Mutating a minibinder against a DUF2268 protein

A tryptophan on a loop is the landmark of this site on a DUF2268 domain-containing protein from Pseudomonadota, and a 63-residue minibinder starts out with several side chains gathered around it. The structures and outcomes that follow are computed rather than measured, with binding predicted from how a model scores the interface.

Target: MDAWTLHWLEASGSLATHRKALMQAFDVAYRGISQVMPPPRLDVLIQRLPGETIPELGLVGRAYRSTMFSLTLDPDNPNFATSLEGGAMSRHVVHEVHHCLRMAGPGYGWTLGEALVSEGLAGMFVQHVLGSEAEAWERAFSLEALRRFPAHLSELEATYYDHSAWFFGTGDKPRWLGYALGYQIVGLWLASVGAPDADTWLNVSAKDILAIAAEEGLVIRA

Starting binder: MRTIEVQAFLIRLKDGRRFYLVEFRVFDDDGREIFNRYSAFDDLAELLAEVREVAERNGVELD

Computed backbone of the complex, before any changes:
């Protein structure tokens, strides 16, 4: 992993007993990305913070800028061992690396629609790079279910939206709605364009992807 | 009126590099979070410029 510098922030708790398995998970992600494109140069911040993760996984990633993401781990979470051994760790690394790569180009985005596209692209890129199946949160709602309650284009163009409600289910929205919707939006685009090259995976316009979602009934134009 | 909350940590890596890790949150009149972003910046001037950008894009008036 020549391009990645891993910074182990262990003041809050040691990860020493998991170091070998974690290094292997990073290597799987690194080698997977290498088959598609040169891995970007990154600083990766890794820390142990109990209760600060996705409960279903015992881990969470966050991209901070084009050159940096973090991975927060909770080895005491009952799902952590399965996530590490089952490949969820490697998939999350690829997910965050895609965010970093996109931040070097068009950016994560400012509108809800741009965020949906950024998350959907990251999720589909994981499948492309690792040959994995959709995540539970990506499968939380079927395409048919989402078509029955389509989002309005004006809502997707808003710069001030409740991100936590859309992606984590705080407030009135179902948990995972944004991840599932973004996944299906990008899925329709992939079906339309086929096999995008590396540049397209990183740099495709959110506007172009959302236009296809509108044509396919996930978004209401009027 | 909308408000912005900025939570920043100065991180010092073992290799001597320093940067700010930051979470931005914007809340509406009802106190609901309507925007969230994580970012990193090499210095305080960049952080303050981004505070202004987040506020502007989210309709927050800064004192």
């Amino acid at each position: 992993m020549d391009a990645w510098t891993l910074h182990w922030l262990e003041a809050s708790g040691s990860l020493a007993t998991h170091r070998k398995a974690l290094m292997q998970a990073f290597d799987v992600a690194y080698r997977g990305i290498s088959q598609v494109m040169p891995p970007p140069r990154l600083d990766v911040l890794i820390q142990r913070l109990p209760g600060e993760t996705i409960p279903e996984l015992g881990l969470v990633g966050r991209a901070y800028r084009s050159t940096m993401f973090s991975l927060t781990l909770d080895p005491d979470n009952p799902n952590f061992a399965t996530s590490l051994e089952g490949g969820a760790m490697s998939r999350h690394v690829v997910h965050e690396v895609h965010h970093c790569l996109r931040m070097a180009g068009p950016g994560y985005g400012w509108t809800l629609g741009e965020a949906l596209v950024s998350e959907g692209l990251a999720g589909m890129f994981v499948q492309h790079v690792l040959g994995s199946e959709a995540e539970a949160w990506e499968r939380a709602f079927s395409l048919e279910a989402l078509r029955r309650f389509p989002a309005h284009l004006s809502e997707l163009e808003a710069t001030y939206y409740d991100h936590s409600a859309w992606f984590f289910g705080t407030g009135d929205k179902p948990r995972w709605l944004g991840y599932a919707l973004g996944y299906q939006i990008v899925g329709l685009w992939l079906a339309s364009v086929g096999a995008p090259d590396a540049d397209t995976w990183l740099n495709v316009s959110a506007k172009d992807i959302l236009a296809i979602a509108a044509e396919e009934g996930l978004v209401i134009r009027a | 009126m909308r408000t912005i909350e900025v939570q920043a940590f100065l991180i010092r890596l073992k290799d001597g590099r320093r940067f700010y890790l930051v979470e931005f949150r914007v809340f509406d009149d009802d106190g609901r979070e309507i925007f969230n972003r994580y970012s990193a910046f090499d210095d305080l001037a960049e952080l303050l410029a981004e505070v202004r950008e987040v506020a502007e894009r989210n309709g927050v008036e800064l004192d």

That tryptophan is the target's W110, met by the binder's F35 and R37 from strand 3 and E53, V54 and R57 from the helix. On the target's strands, binder residues L13, F19, L21 and Y38 cover H7, L45, M68, Y64 and R62, while binder R17 and D42 form salt bridges to target D43 and R65. Each design is made from the best so far, the parent.

The first design carries R17A, R37K and F41W, and is far inferior by the score. It cannot be placed reliably on the target, so only the old contacts guide us. Alanine cannot keep R17's salt bridge to D43, and lysine may not reproduce how R37 lies against W110 while hydrogen bonding to the target's G109 backbone. F41 only grazes R65.

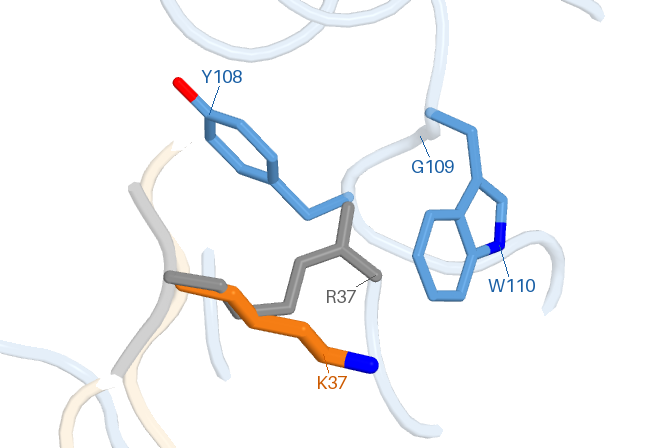
R37K beside target Y108, G109 and W110, with the old side chain gray, the new one orange and target residues blue. Dashes in these pictures mark polar contacts in a single prediction; the discussion ignores those that don't recur across predictions.

With R2H, L21Y, F35M and R57F, the modelled interaction gets much weaker, and no dependable complex emerges. In the parent, R2 rests on target Y160, L21 on L45 and Y64, and both F35 and R57 on W110. The tryptophan's surroundings and the strand patch change together, so the blame cannot be assigned.

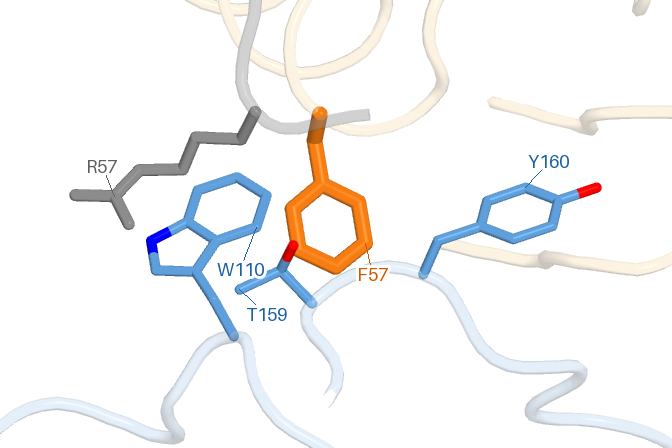
R57F with target W110, T159 and Y160.

Combining R17W, I34L and Y38K gives a design that scores far below the parent. W17 lies against target H7, D43 and M68 but gives up the salt bridge, and position 34 stays peripheral. K38 still reaches R62 and Y64, but replaces the tyrosine's hydrogen bond to R62 with a nearby positive charge. Repulsion plausibly adds to the cost of the lost ion pair.

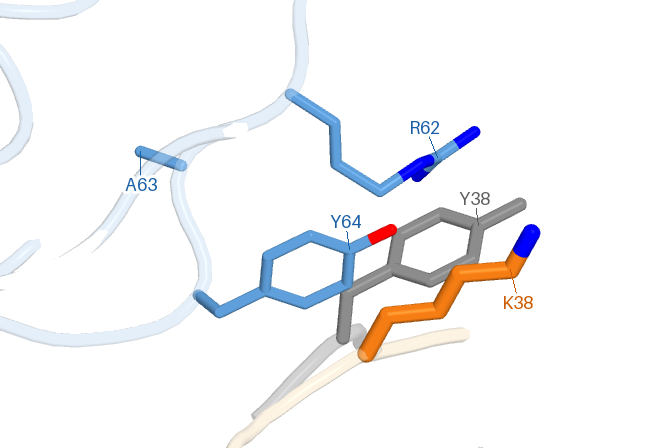
Y38K with target R62, A63 and Y64.

R2Q, L13M and F19I make the modelled interaction weaker. M13 on strand 1 extends from target H7 to D43 and L45, but I19 on strand 2 keeps only M68, losing L45, and Q2 hardly reaches Y160. The methionine apparently does not repay what the smaller side chains surrender.

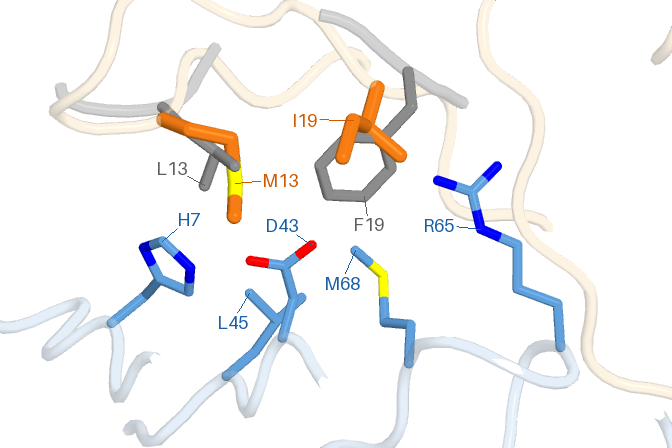
L13M and F19I with target H7, D43, L45, R65 and M68.

Next come F19M, E33R and S39P, a combination far inferior by the score and left without a trustworthy placement. Methionine removes the ring that covers target L45 and M68, whereas E33 and S39 have little contact to lose. Proline, lacking a backbone NH, may distort strand 3 right beside Y38.

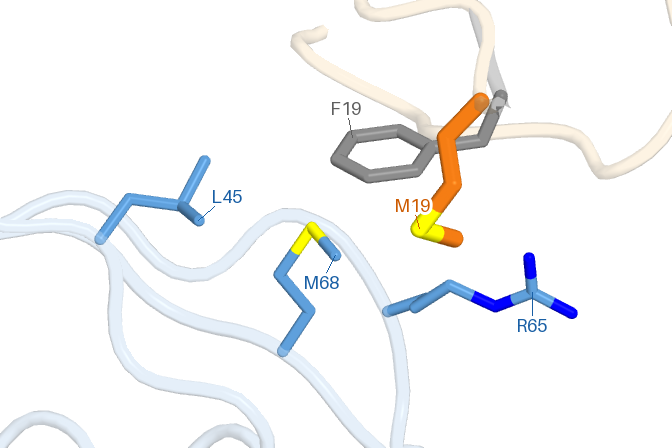
F19M with target L45, R65 and M68.

Under R2Q, F35Y and Y38V, predicted binding weakens sharply, and the binder's position is again uncertain. Valine cannot supply Y38's hydrogen bond to target R62 and offers much less surface to Y64. That is a likely cost, although the contact of F35 with W110 and of R2 with Y160 may also suffer.

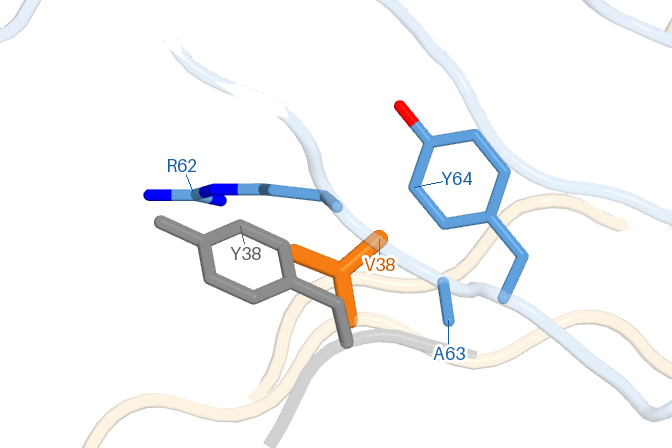
Y38V with target R62, A63 and Y64.

The design with I11M, S39A and D63N is superior by the score and becomes the parent. M11 on strand 1 now brushes target L9, A39 skims Y64 just as the serine does, and the binder's terminal residue 63 has no lasting contact either way. These small differences do not explain the gain.

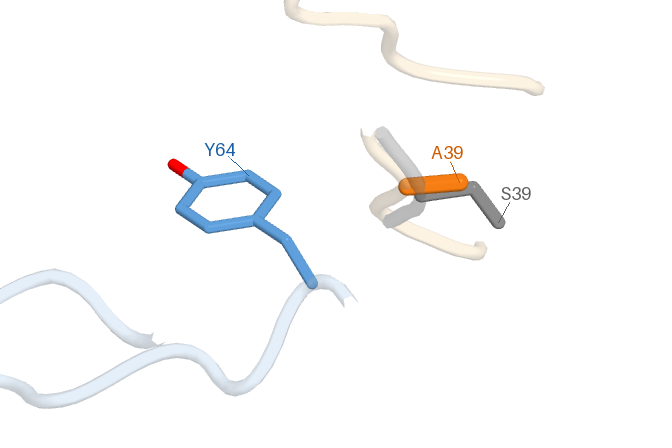
S39A with target Y64.

On this parent, R17L, F19M, L21I and F35L leave the modelled interaction much weaker. L17 touches target H7 and D43 but cannot pair with the charge, and M19 loses L45, although binder M11 picks it up and I21 adds M68. L35 no longer holds W110, and binder E53 lets go of it too. Aliphatic side chains seem poor substitutes for the salt bridge and aromatic rings.

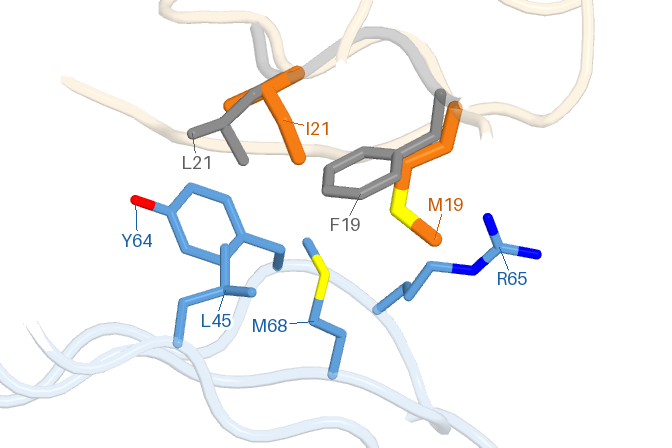
L21I and F19M with target L45, Y64, R65 and M68.

L13S, E33N, I34D and F41W together score far lower, with no credible bound arrangement. Serine removes the hydrophobic side chain resting on target H7, and D34 could bring a negative charge near target D162. Either might hurt, and the marginal positions 33 and 41 cannot be excluded.

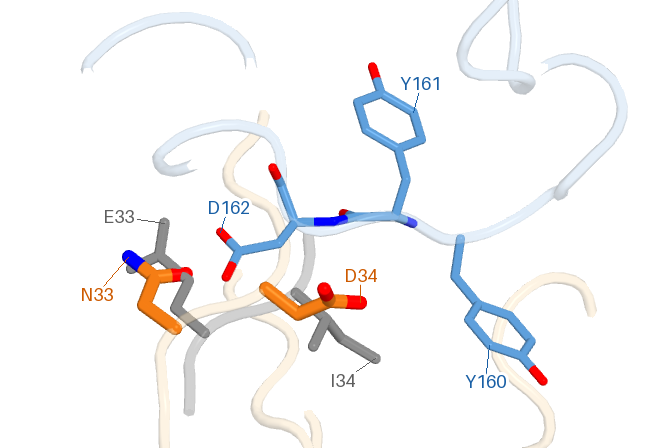
I34D and E33N, laid onto the parent's pose, with target Y160, Y161 and D162.

With M1G, N36M, V54I and N58Y, the modelled interaction gets stronger, and all four pass into the new parent. On the helix, N58 touches only target Y160, whereas Y58 spans W110, T159 and Y160 and hydrogen bonds to the T159 backbone. I54 keeps the valine's contact with W110, M36 newly reaches target H163, and G1 stays out of the interface. Binder I34 also gains a main-chain hydrogen bond with target Y161. This fuller engagement of the target's loops probably outweighs binder E53 leaving W110 and E33 approaching the like-charged D162, though no single mutation can take the credit.

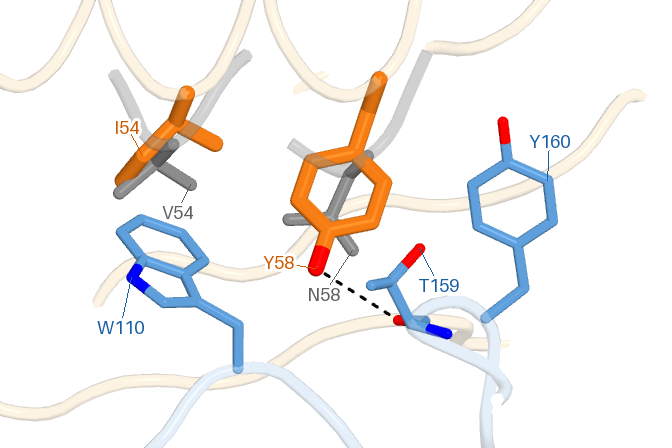
N58Y and V54I with target W110, T159 and Y160.

R2F, E33R and F35Q leave the score essentially unchanged, so the parent stays. F2 settles against target Y160, R33 removes the like-charge pairing with D162, and Q35 remains on W110 while hydrogen bonding to the backbones of W110 and T159. These attractive contacts bring no net gain, but suggest that position 35 need not be aromatic in this setting.

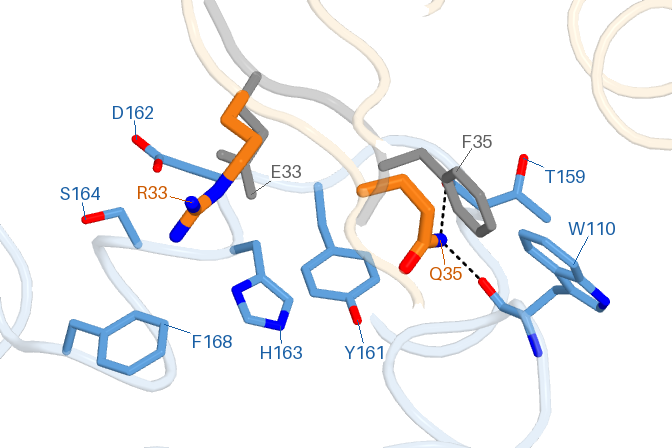
F35Q and E33R with target W110, T159, Y161, D162, H163, S164 and F168.

A design bearing F35Y, Y38F, F41N and R57H proves far inferior by the score. Y35 leaves target W110 for Y161 and H163, and binder I34 switches its backbone hydrogen bond from Y161 to H163, suggesting that the strand slips. F38 stays against R62 and Y64 but lacks the hydroxyl that bonds to R62. H57 keeps W110 and gains a hydrogen bond to the T159 backbone, while N41 remains marginal. Adding one hydroxyl and removing another may both be costly.

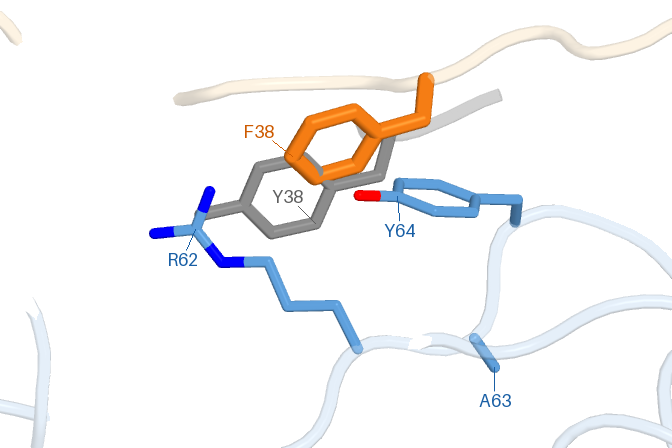
Y38F with target R62, A63 and Y64.

Predicted binding falls steeply with L21F, Y38D, A39V and Y58V. D38 forms a salt bridge with target R62, F21 adds M68, and V39 still only skims Y64. However, V58 loses all the tyrosine's contacts, and binder F19, M36 and A40 come away from L45, H163 and R65, respectively. A new ion pair apparently cannot offset so much lost packing.

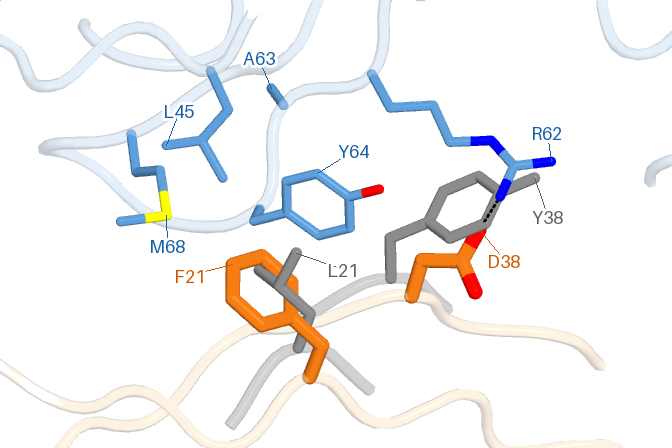
Y38D and L21F with target L45, R62, A63, Y64 and M68.

R17Y, F19G and R57Y yield a much weaker modelled interaction, with no convincing placement. Tyrosine lacks the charge to pair with target D43, and glycine strips away the side chain covering L45 and M68, perhaps loosening strand 2 as well. How Y57 would meet W110 here is unknown.

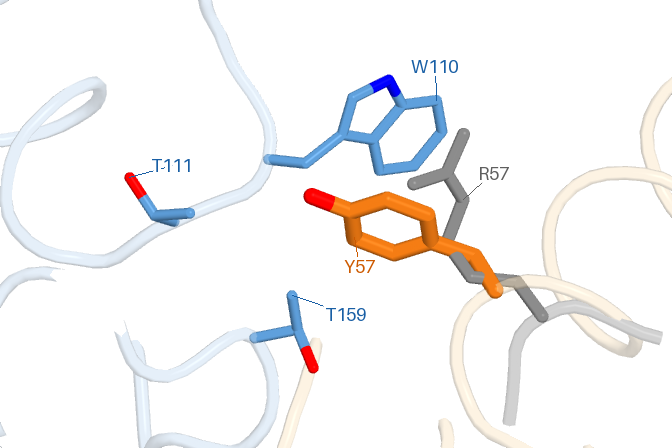
R57Y with target W110, T111 and T159.

The set L21F, F41L and R57Y is far inferior by the score. F21 adds target M68, Y57 adds T159 while keeping W110, and L41 remains at the fringe of R65. Despite some gains elsewhere, binder F19 loses L45 and I34 loses its backbone bond to Y161. Both designs containing L21F take F19 off L45, so the larger ring may crowd its neighbour.

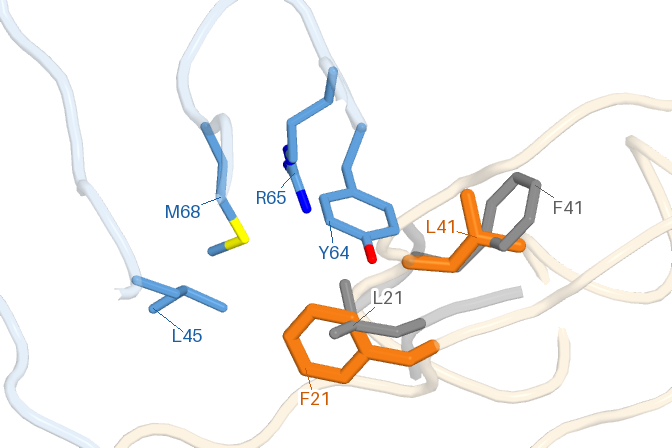
L21F and F41L with target L45, Y64, R65 and M68.

The best design is therefore the tenth, carrying M1G, I11M, N36M, S39A, V54I, N58Y and D63N. It is superior to the start by the score, and its interface is predicted with confidence.

Final binder: GRTIEVQAFLMRLKDGRRFYLVEFRVFDDDGREIFMRYAAFDDLAELLAEVREIAERYGVELN

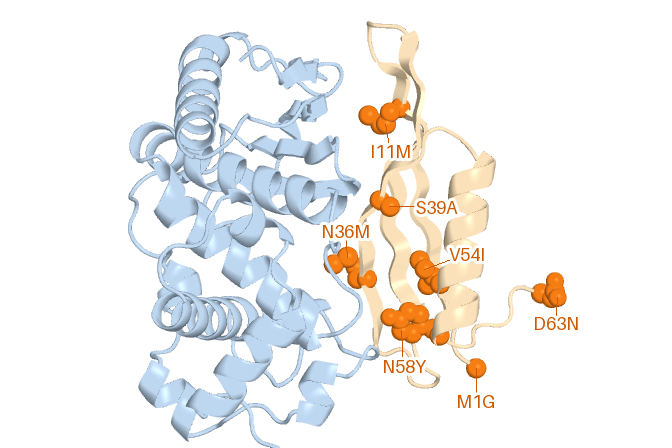
The whole final complex, with the target pale blue, the binder pale orange and side chains that differ from the start as orange spheres.

Since the mutations come in groups, preferences at single positions are inferences. The predictions favor surrounding target W110 with binder F35, R37, I54 and R57, plus a tyrosine at 58 that bridges to T159 and Y160. Alongside, they favor methionine at 36 against H163 and a backbone bond from I34 to Y161. On the target's strands, they favor hydrophobic cover from binder L13, F19 and L21, a tyrosine at 38 offering both ring and hydroxyl to R62, and R17 and D42 opposite target D43 and R65. The changes to avoid are neutralizing position 17, shrinking 19 or 58, enlarging 21, replacing Y38, and drawing 35 away from the tryptophan.